Interviewer: What is the target, and where does the binder sit?

Designer: The target is a bacterial dihydrofolate reductase, the enzyme that reduces dihydrofolate to tetrahydrofolate. The site is a hydrophobic patch formed by helices and loops and bordered by charged residues. A 74-residue minibinder lays its first helix across the patch, with its second helix alongside.

Interviewer: The target sequence is: MAAAIVIVAAVAENGVIGRNAALPWRLPSDLKHFKATTLGRPLVMGRKTYASIGRPLPGRLSIVVTRDRGFAAPGVLAAASLTAALRAAEGEALRRGTGEIMVVGGGELYAEALPLADRLVLTEVAARPEGDVHFPPFDRSRWRETARVGPVQGEADEAAMSFVTYCRAG

The starting binder is: QELTPEERRRKRRALRRELQDMALEFGGLYLRIFASKKGIPVDPPNARGSLTEEQLAAFDRDMREYIEEVVQKI

Co-folded model of the target and the binder:
């Protein structure tokens, strides 16, 4: 009935998720996993994350949280708050039959969404890069690991990584 | 178990196509990674507009070299 709120992120061992408005790594395996995880589902993201991706991703409605009333992009839905974005995403998720809303960054939006999230789909990257954006701290005792694939490192990946799902415990 | 020359060529073609497809779909992310590594500031709304033609050519070469280096490891 209600759509699940799923946080999707790639996080380094030191918590880093970004540097200078960019990913601090090239990990094609993670991008492939991200595509597979999110395809057919609405994406909720901040404006900086949308700018980093640079386009609405095919097969996934992009909902961008921004207070900039002048923001507009073809094929993108703007929302003034996370709450408004989640409401719009819920309608799309139910219409699509997937029942999942994917929150895909950045750091501020992850922090806002974390208290509301039903699941965390994290790529745990085996690296400690320099960075200026971190995944928000969270109480790991409130989350139960329900799936883990890896570590893996394809020929093109700069680091090894594991794909991990956490569900809220309790 | 060792690959035959033909199996190796087939795997190389498949990997090259996969990496090229990722670069097309997520080109903006790759461009920003390149700019960040080079210390090139990128204006968020227009990443391509933040780079000179020379820098964009360097990005294209970097992507081609990256893909071919990986493919040749097969």
């Amino acid at each position: 009935m209600a759509a699940a709120i799923v946080i999707v992120a790639a996080v380094a061992e030191n918590g880093v998720i970004g540097r200078n408005a960019a990913l601090p790594w090239r990990l094609p395996s993670d991008l492939k996993h991200f595509k597979a995880t999110t395809l057919g589902r609405p994406l909720v993201m901040g404006r900086k994350t949308y700018a980093s991706i640079g386009r609405p991703l095919p097969g996934r409605l992009s909902i961008v949280v921004t207070r900039d009333r002048g923001f507009a992009a073809p094929g993108v839905l703007a929302a003034a708050s996370l709450t408004a974005a989640l409401r719009a995403a819920e309608g799309e998720a139910l219409r699509r039959g997937t029942g999942e809303i994917m929150v895909v960054g950045g750091g501020e939006l992850y922090a806002e969404a974390l208290p509301l999230a039903d699941r965390l789909v994290l790529t745990e990257v085996a690296a400690r890069p320099e960075g200026d954006v971190h995944f928000p701290p969270f109480d790991r005792s409130r989350w139960r690991e329900t799936a883990r694939v890896g570590p893996v490192q394809g020929e093109a990946d700069e680091a090894a990584m594991s794909f991990v799902t956490y569900c809220r415990a309790g | 178990q060792e690959l035959t020359p033909e199996e190796r060529r087939r795997k190389r073609r498949a990997l090259r196509r996969e990496l090229q497809d990722m670069a097309l779909e997520f080109g903006g992310l790759y461009l920003r990674i390149f700019a960040s590594k080079k210390g090139i500031p990128v204006d968020p709304p227009n990443a391509r507009g933040s780079l000179t033609e020379e820098q964009l050519a360097a990005f294209d070469r970097d992507m081609r070299e990256y893909i071919e280096e990986v493919v040749q490891k097969i």

How should we read the outcomes?

Designer: All structures and binding effects are computed estimates, and none has been checked by experiment. Each round is compared with the parent sequence, meaning the best design so far.

Interviewer: The first round is Y30→L + V70→L. What happens?

Designer: The pair is predicted to weaken binding. On the binder's first helix, Y30 rests against target R26 and L31, whereas leucine reaches only R26. On the second helix, L70 keeps valine's contacts with target E155 and A156. Losing the ring's reach is a plausible cause, though the two mutations cannot be separated.

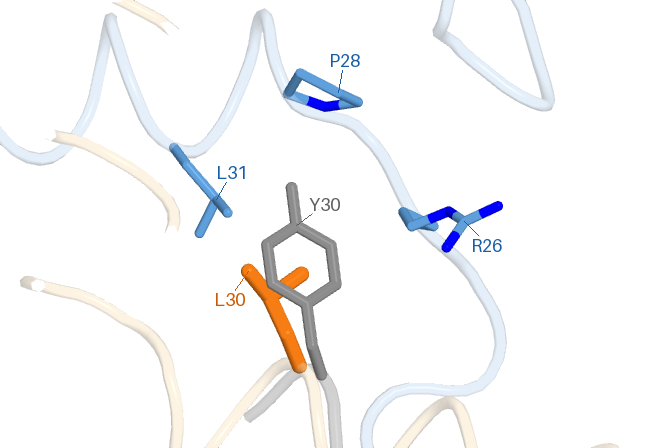
Y30→L beside target R26, P28 and L31, with the old side chain gray, the new one orange and target residues blue. Throughout, dashed lines are the polar contacts of just the one model drawn; the text counts only contacts that most of the models share.

Interviewer: What about I33→K, a turn further along the first helix?

Designer: That is expected to hurt. Isoleucine lies against target L23 and R26, while lysine trades L23 for W25. The salt bridges from binder K37 to target E158 and from binder D62 to target R26 also disappear. A positive charge beside R26 probably unsettles that network while giving up hydrophobic contact.

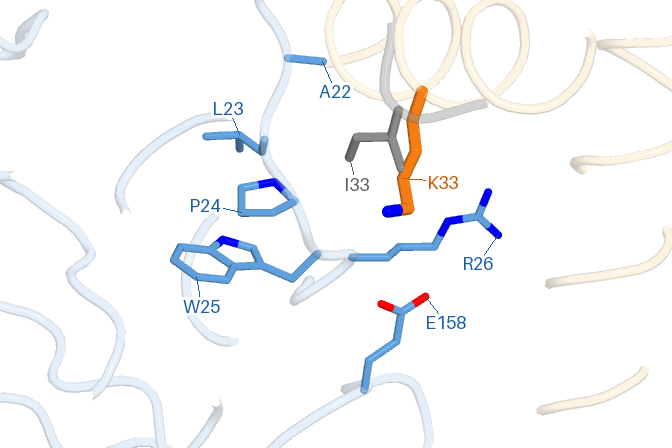
I33→K with target L23, W25, R26 and E158.

Interviewer: How does F26→Q + K73→E fare?

Designer: It is predicted to bind far worse, and the binder can no longer be placed reliably. In the parent sequence, F26 nestles among target L31, F34 and L57, while K73 only grazes target E155. I suspect the polar amide is a poor substitute for a ring in that hydrophobic cluster, but neither mutation is tested alone.

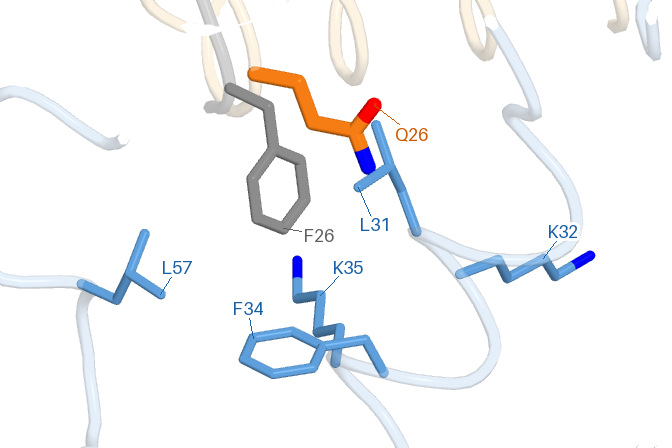
F26→Q laid onto the parent sequence's pose, near target L31, F34 and L57.

Interviewer: And K37→Q by itself?

Designer: Predicted binding is essentially unchanged, so the parent sequence stays. Binder K37 forms a salt bridge with target E158 but also sits near the positive target R26. Glutamine makes no lasting contact. Removing an attraction and a repulsion together may roughly cancel out.

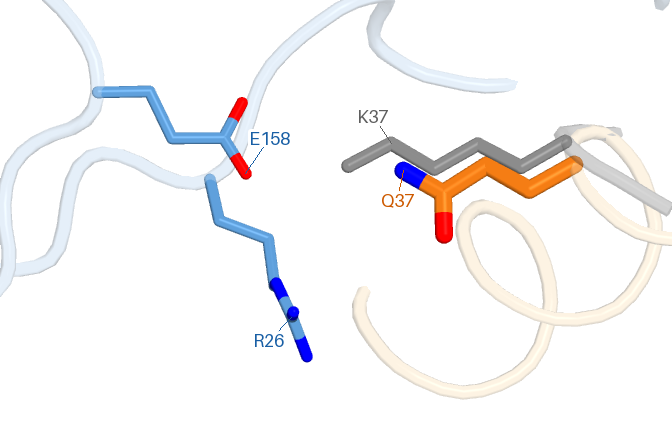
K37→Q with target R26 and E158.

Interviewer: What does F26→V + L29→R do?

Designer: It is predicted to weaken binding greatly, leaving no dependable model of the complex. Binder L29 normally touches target L23, S52 and I53, with a hydrogen bond between its backbone and that of S52. Arginine would bring charge to that largely nonpolar surface, and valine is probably too short to fill the space of binder F26. Either or both could be responsible.

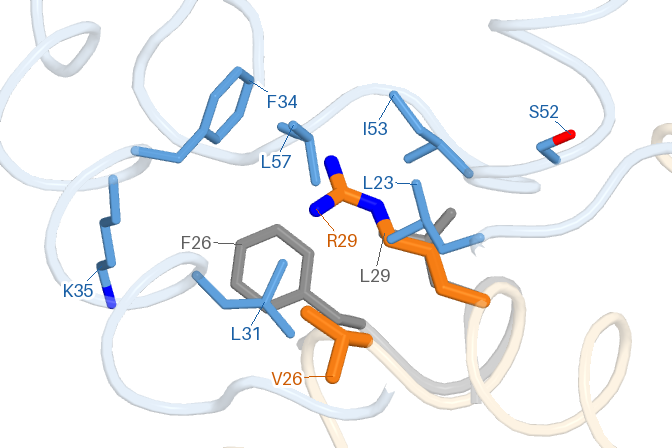
F26→V + L29→R laid onto the parent sequence's pose, near target L23, L31, F34 and I53.

Interviewer: How about E18→Y + L29→V?

Designer: The variant is predicted to bind about as well, and it is not kept. Binder E18 gives up its salt bridge to target K32, while the tyrosine leans on target P28 and K32 and hydrogen-bonds to the backbone of P28 and S29. The smaller binder V29 retains only target L23. A gain at one position might offset a loss at the other.

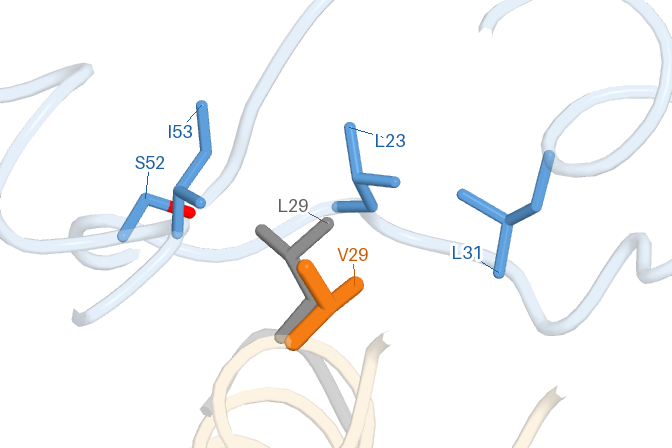
L29→V with target L23, S52 and I53.

Interviewer: What comes of L29→I + K37→R?

Designer: Together they are predicted to strengthen binding, and both enter the parent sequence. Binder I29 keeps target L23 and I53 and the backbone bond to S52, though it no longer packs against that serine. Binder R37 has the same charged neighbors as lysine, and binder M22 now touches target K32. The branched isoleucine may fit more snugly, but such similar contacts do not really explain the gain.

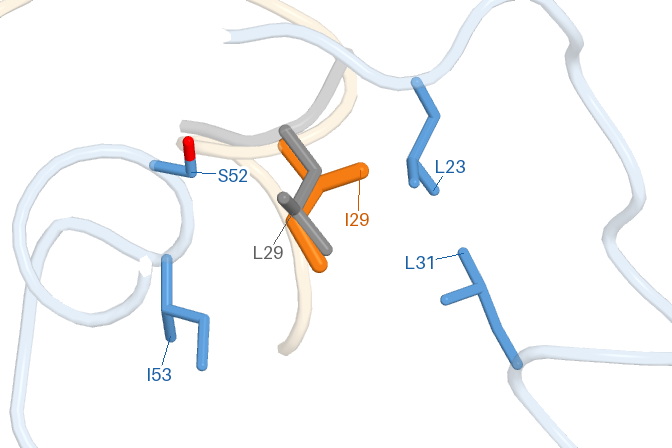
L29→I with target L23, S52 and I53.

Interviewer: On that background, what does Y30→Q + I33→R do?

Designer: It is expected to hurt badly. Binder Q30 only brushes target R26 and L31, where the ring was well seated. Binder R33 leaves target L23 for W25 and puts its charge next to R26. It does pair with target E158, but binder R37 loses that same bridge. The likely cost is hydrophobic packing at adjacent helical turns, with little gained in return.

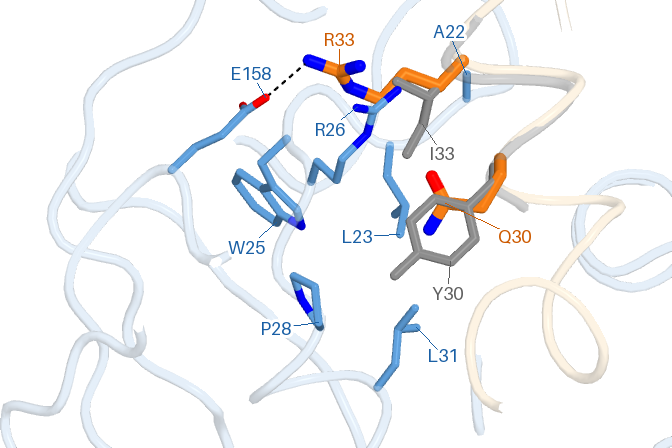
Y30→Q + I33→R with target L23, W25, R26, L31 and E158.

Interviewer: What is the outcome of F26→M?

Designer: It is predicted to bind worse. The binder's phenylalanine here contacts target L31, F34, K35 and L57, and methionine holds only L31 and L57. Being hydrophobic seems insufficient, since a flexible chain lacks the broad, rigid face that a ring offers to target F34.

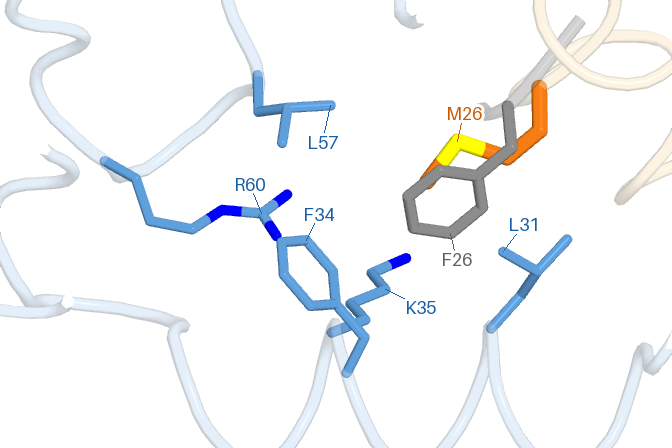
F26→M with target L31, F34, K35 and L57.

Interviewer: And M22→L, a turn earlier on that helix?

Designer: This mutation is expected to help, and it joins the parent sequence. Leucine preserves methionine's contacts with target L31 and K32 and adds P28. Its branched end probably covers this stretch of target helix better, and it has less flexibility to lose on binding.

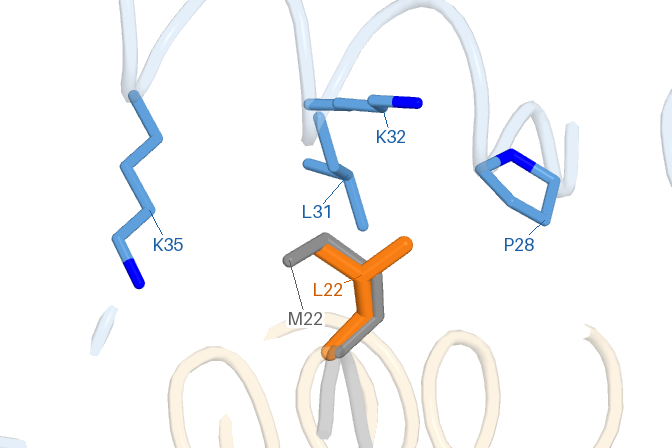
M22→L with target P28, L31 and K32.

Interviewer: How does E18→Y + I33→Q compare?

Designer: Binding is predicted to weaken. Tyrosine again exchanges the salt bridge to target K32 for packing and a backbone hydrogen bond at P28. Binder Q33 hydrogen-bonds to the backbone of target L23 and W25 but loses isoleucine's packing against L23 and R26. Those bonds may not repay the cost of stripping water from an amide. That fits the lysine result at 33, although tyrosine could contribute.

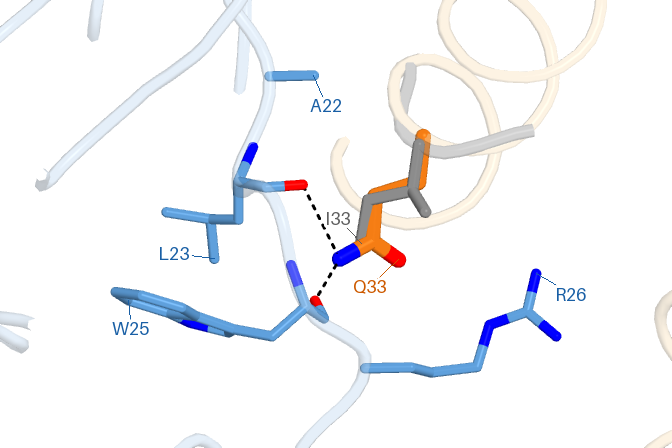
I33→Q with target L23, W25 and R26.

Interviewer: What does F26→M do now that the binder has L22?

Designer: It is again expected to hurt. Methionine loses target F34 and K35 as before, and binder E25 slips away from target P58. The neighboring leucine apparently cannot make up for the missing ring.

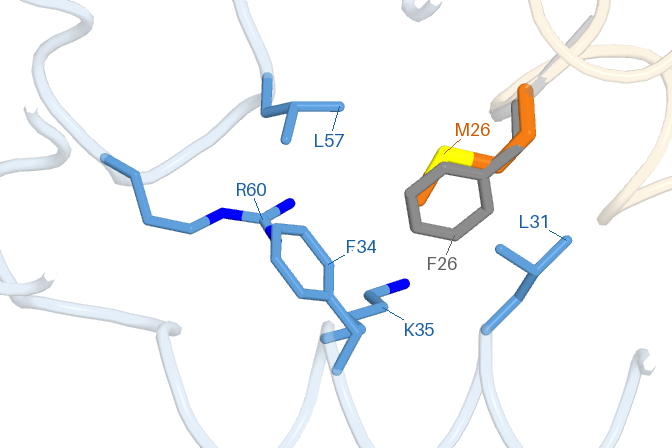
F26→M among target L31, F34, K35 and L57.

Interviewer: What about L22→I + R32→N?

Designer: Predicted binding stays about level, and neither is carried forward. Binder I22 keeps target P28 and L31 but loses K32. Binder R32 lies along target A22, A51 and S52, whereas the shorter asparagine touches A22 and hydrogen-bonds to S52 and the A21 backbone. These polar contacts may compensate for the reduced packing.

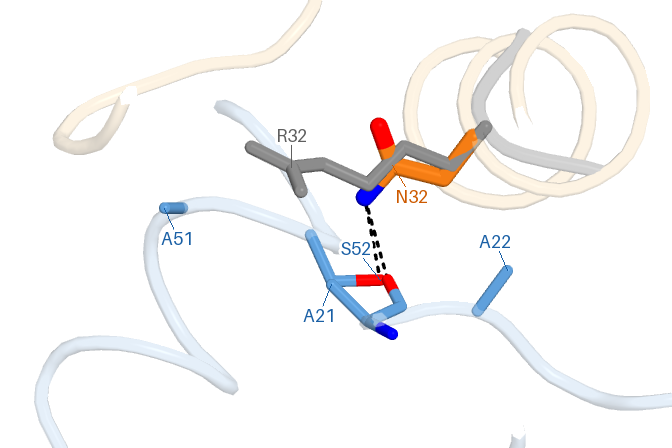
R32→N with target A21, A22, A51 and S52.

Interviewer: And F26→M + P45→G?

Designer: That combination is predicted to bind worse. Methionine now touches target L31 and K35, missing F34 and L57, and binder E25 loses its packing on target K35 and P58 and its salt bridge to R60. In the binder's loop, proline and glycine alike hardly reach the target. Methionine's showing on its own makes it the likelier cause.

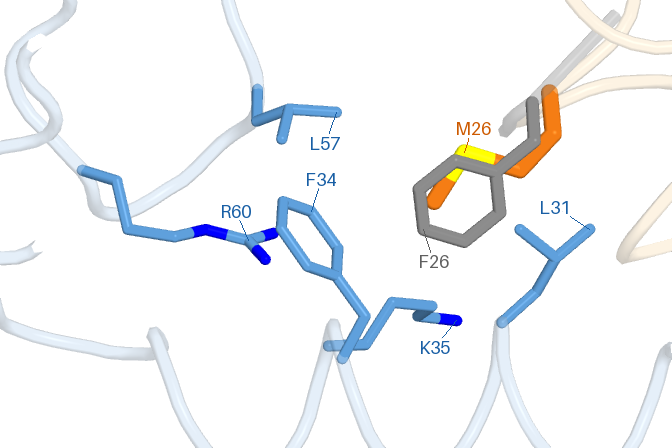
F26→M with target L31, F34, K35, L57 and R60.

Interviewer: What happens with P45→D + V70→A?

Designer: The pair is predicted to strengthen binding, and the parent sequence takes both. Where proline only skims target R47 and A51, aspartate forms a salt bridge with R47. Binder A70 still touches target E155 and A156, while binder Y66 gains packing on A156 and binder K73 meets E155 and hydrogen-bonds to its backbone. Binder E25 and F26 lose contact with target P58 and K35, respectively. Alanine may let the second helix settle closer, but its share cannot be separated from that of the new charge pair.

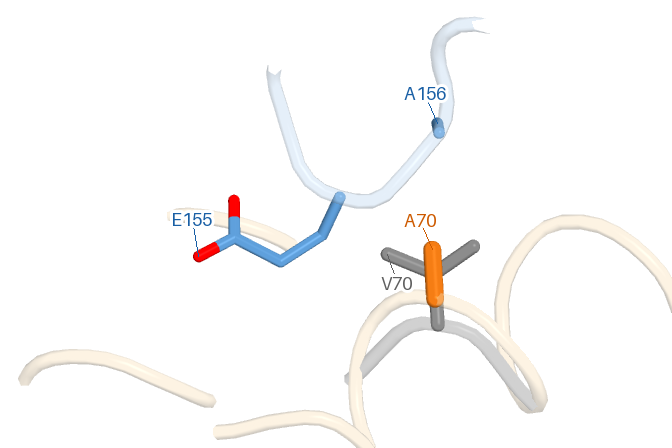
V70→A with target E155 and A156.

Interviewer: How does L15→M + L22→K fare?

Designer: It is expected to hurt. Binder position 15 touches target E155 with either side chain. Lysine at 22 loses target L31, while binder E18 loses its bridge to target K32 and binder F26 parts from target F34. A charge at the edge of the hydrophobic patch seems to disturb its neighbors, though that mutation is not isolated.

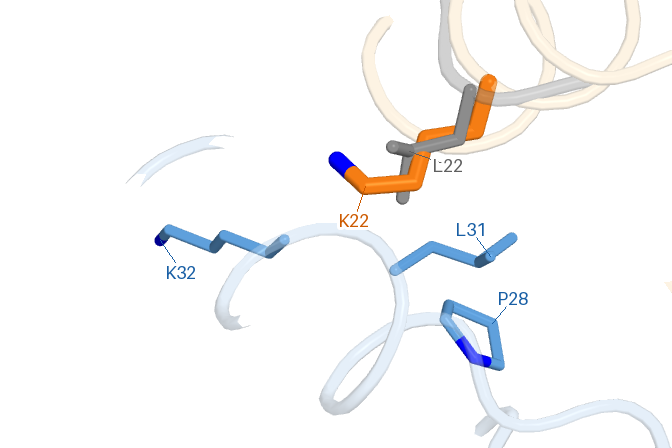
L22→K with target P28, L31 and K32.

Interviewer: And L22→S + R37→Y?

Designer: No clear change in binding is predicted, so the parent sequence stands. Serine scarcely reaches target P28 and L31. Tyrosine replaces the salt bridge to target E158 with a hydrogen bond and packing, and removes the positive charge near target R26. Binder I33 also gains target W25, and binder R32 bonds to the target's A21 backbone. These gains may balance the loss of leucine.

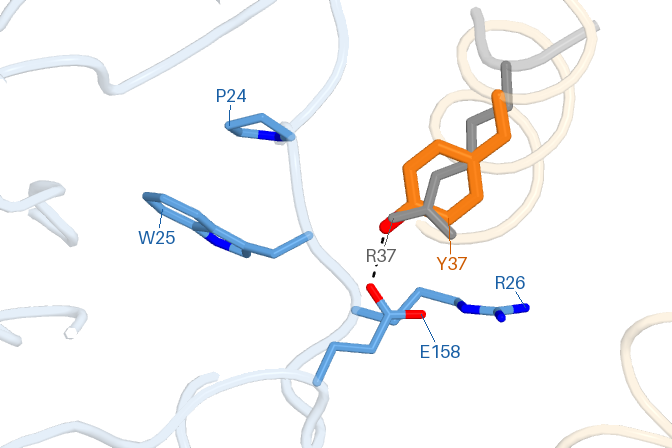
R37→Y with target W25, R26 and E158.

Interviewer: Which design ranks highest overall?

Designer: The one carrying M22→L + L29→I + K37→R + P45→D + V70→A. It is predicted to bind far better than the starting binder, and its interface is modeled with confidence.

Its sequence is: QELTPEERRRKRRALRRELQDLALEFGGIYLRIFASRKGIPVDPDNARGSLTEEQLAAFDRDMREYIEEAVQKI

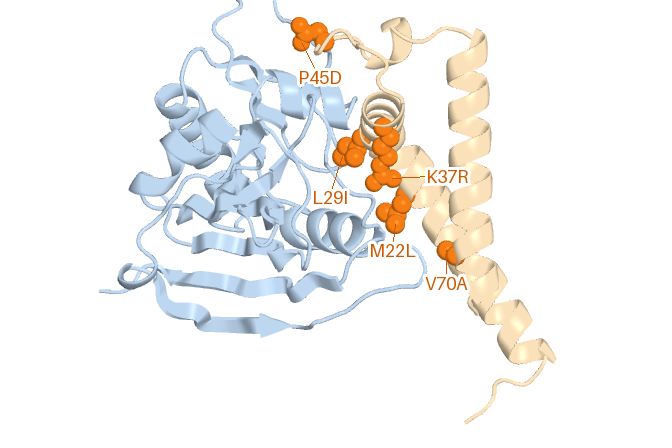
The whole final complex, with the target pale blue, the binder pale orange and side chains that differ from the start as orange spheres.

Interviewer: So what does this target want from a binder?

Designer: The predictions favor a hydrophobic face on the first helix. That means phenylalanine at 26 against target L31 and F34, leucine at 22 over target P28 and L31, isoleucine at 29 against target L23 and I53, and tyrosine at 30 and isoleucine at 33 beside target R26.

Around that face, the favored design pairs charges: binder E18, E25, D45 and D62 meet target K32, K35, R47 and R26, respectively, and binder R37 meets target E158. On the second helix, a small residue at 70 accompanies close contact with target E155 and A156. Binder positions 32 and 37 appear to tolerate neutral polar side chains.

The predictions argue against removing the rings at binder 26 and 30, putting positive charge at 22, 29 or 33, or trading the packing at 33 for hydrogen bonds. The warnings about the ring at 26 and charge at 33 are firmest, because single mutations support them.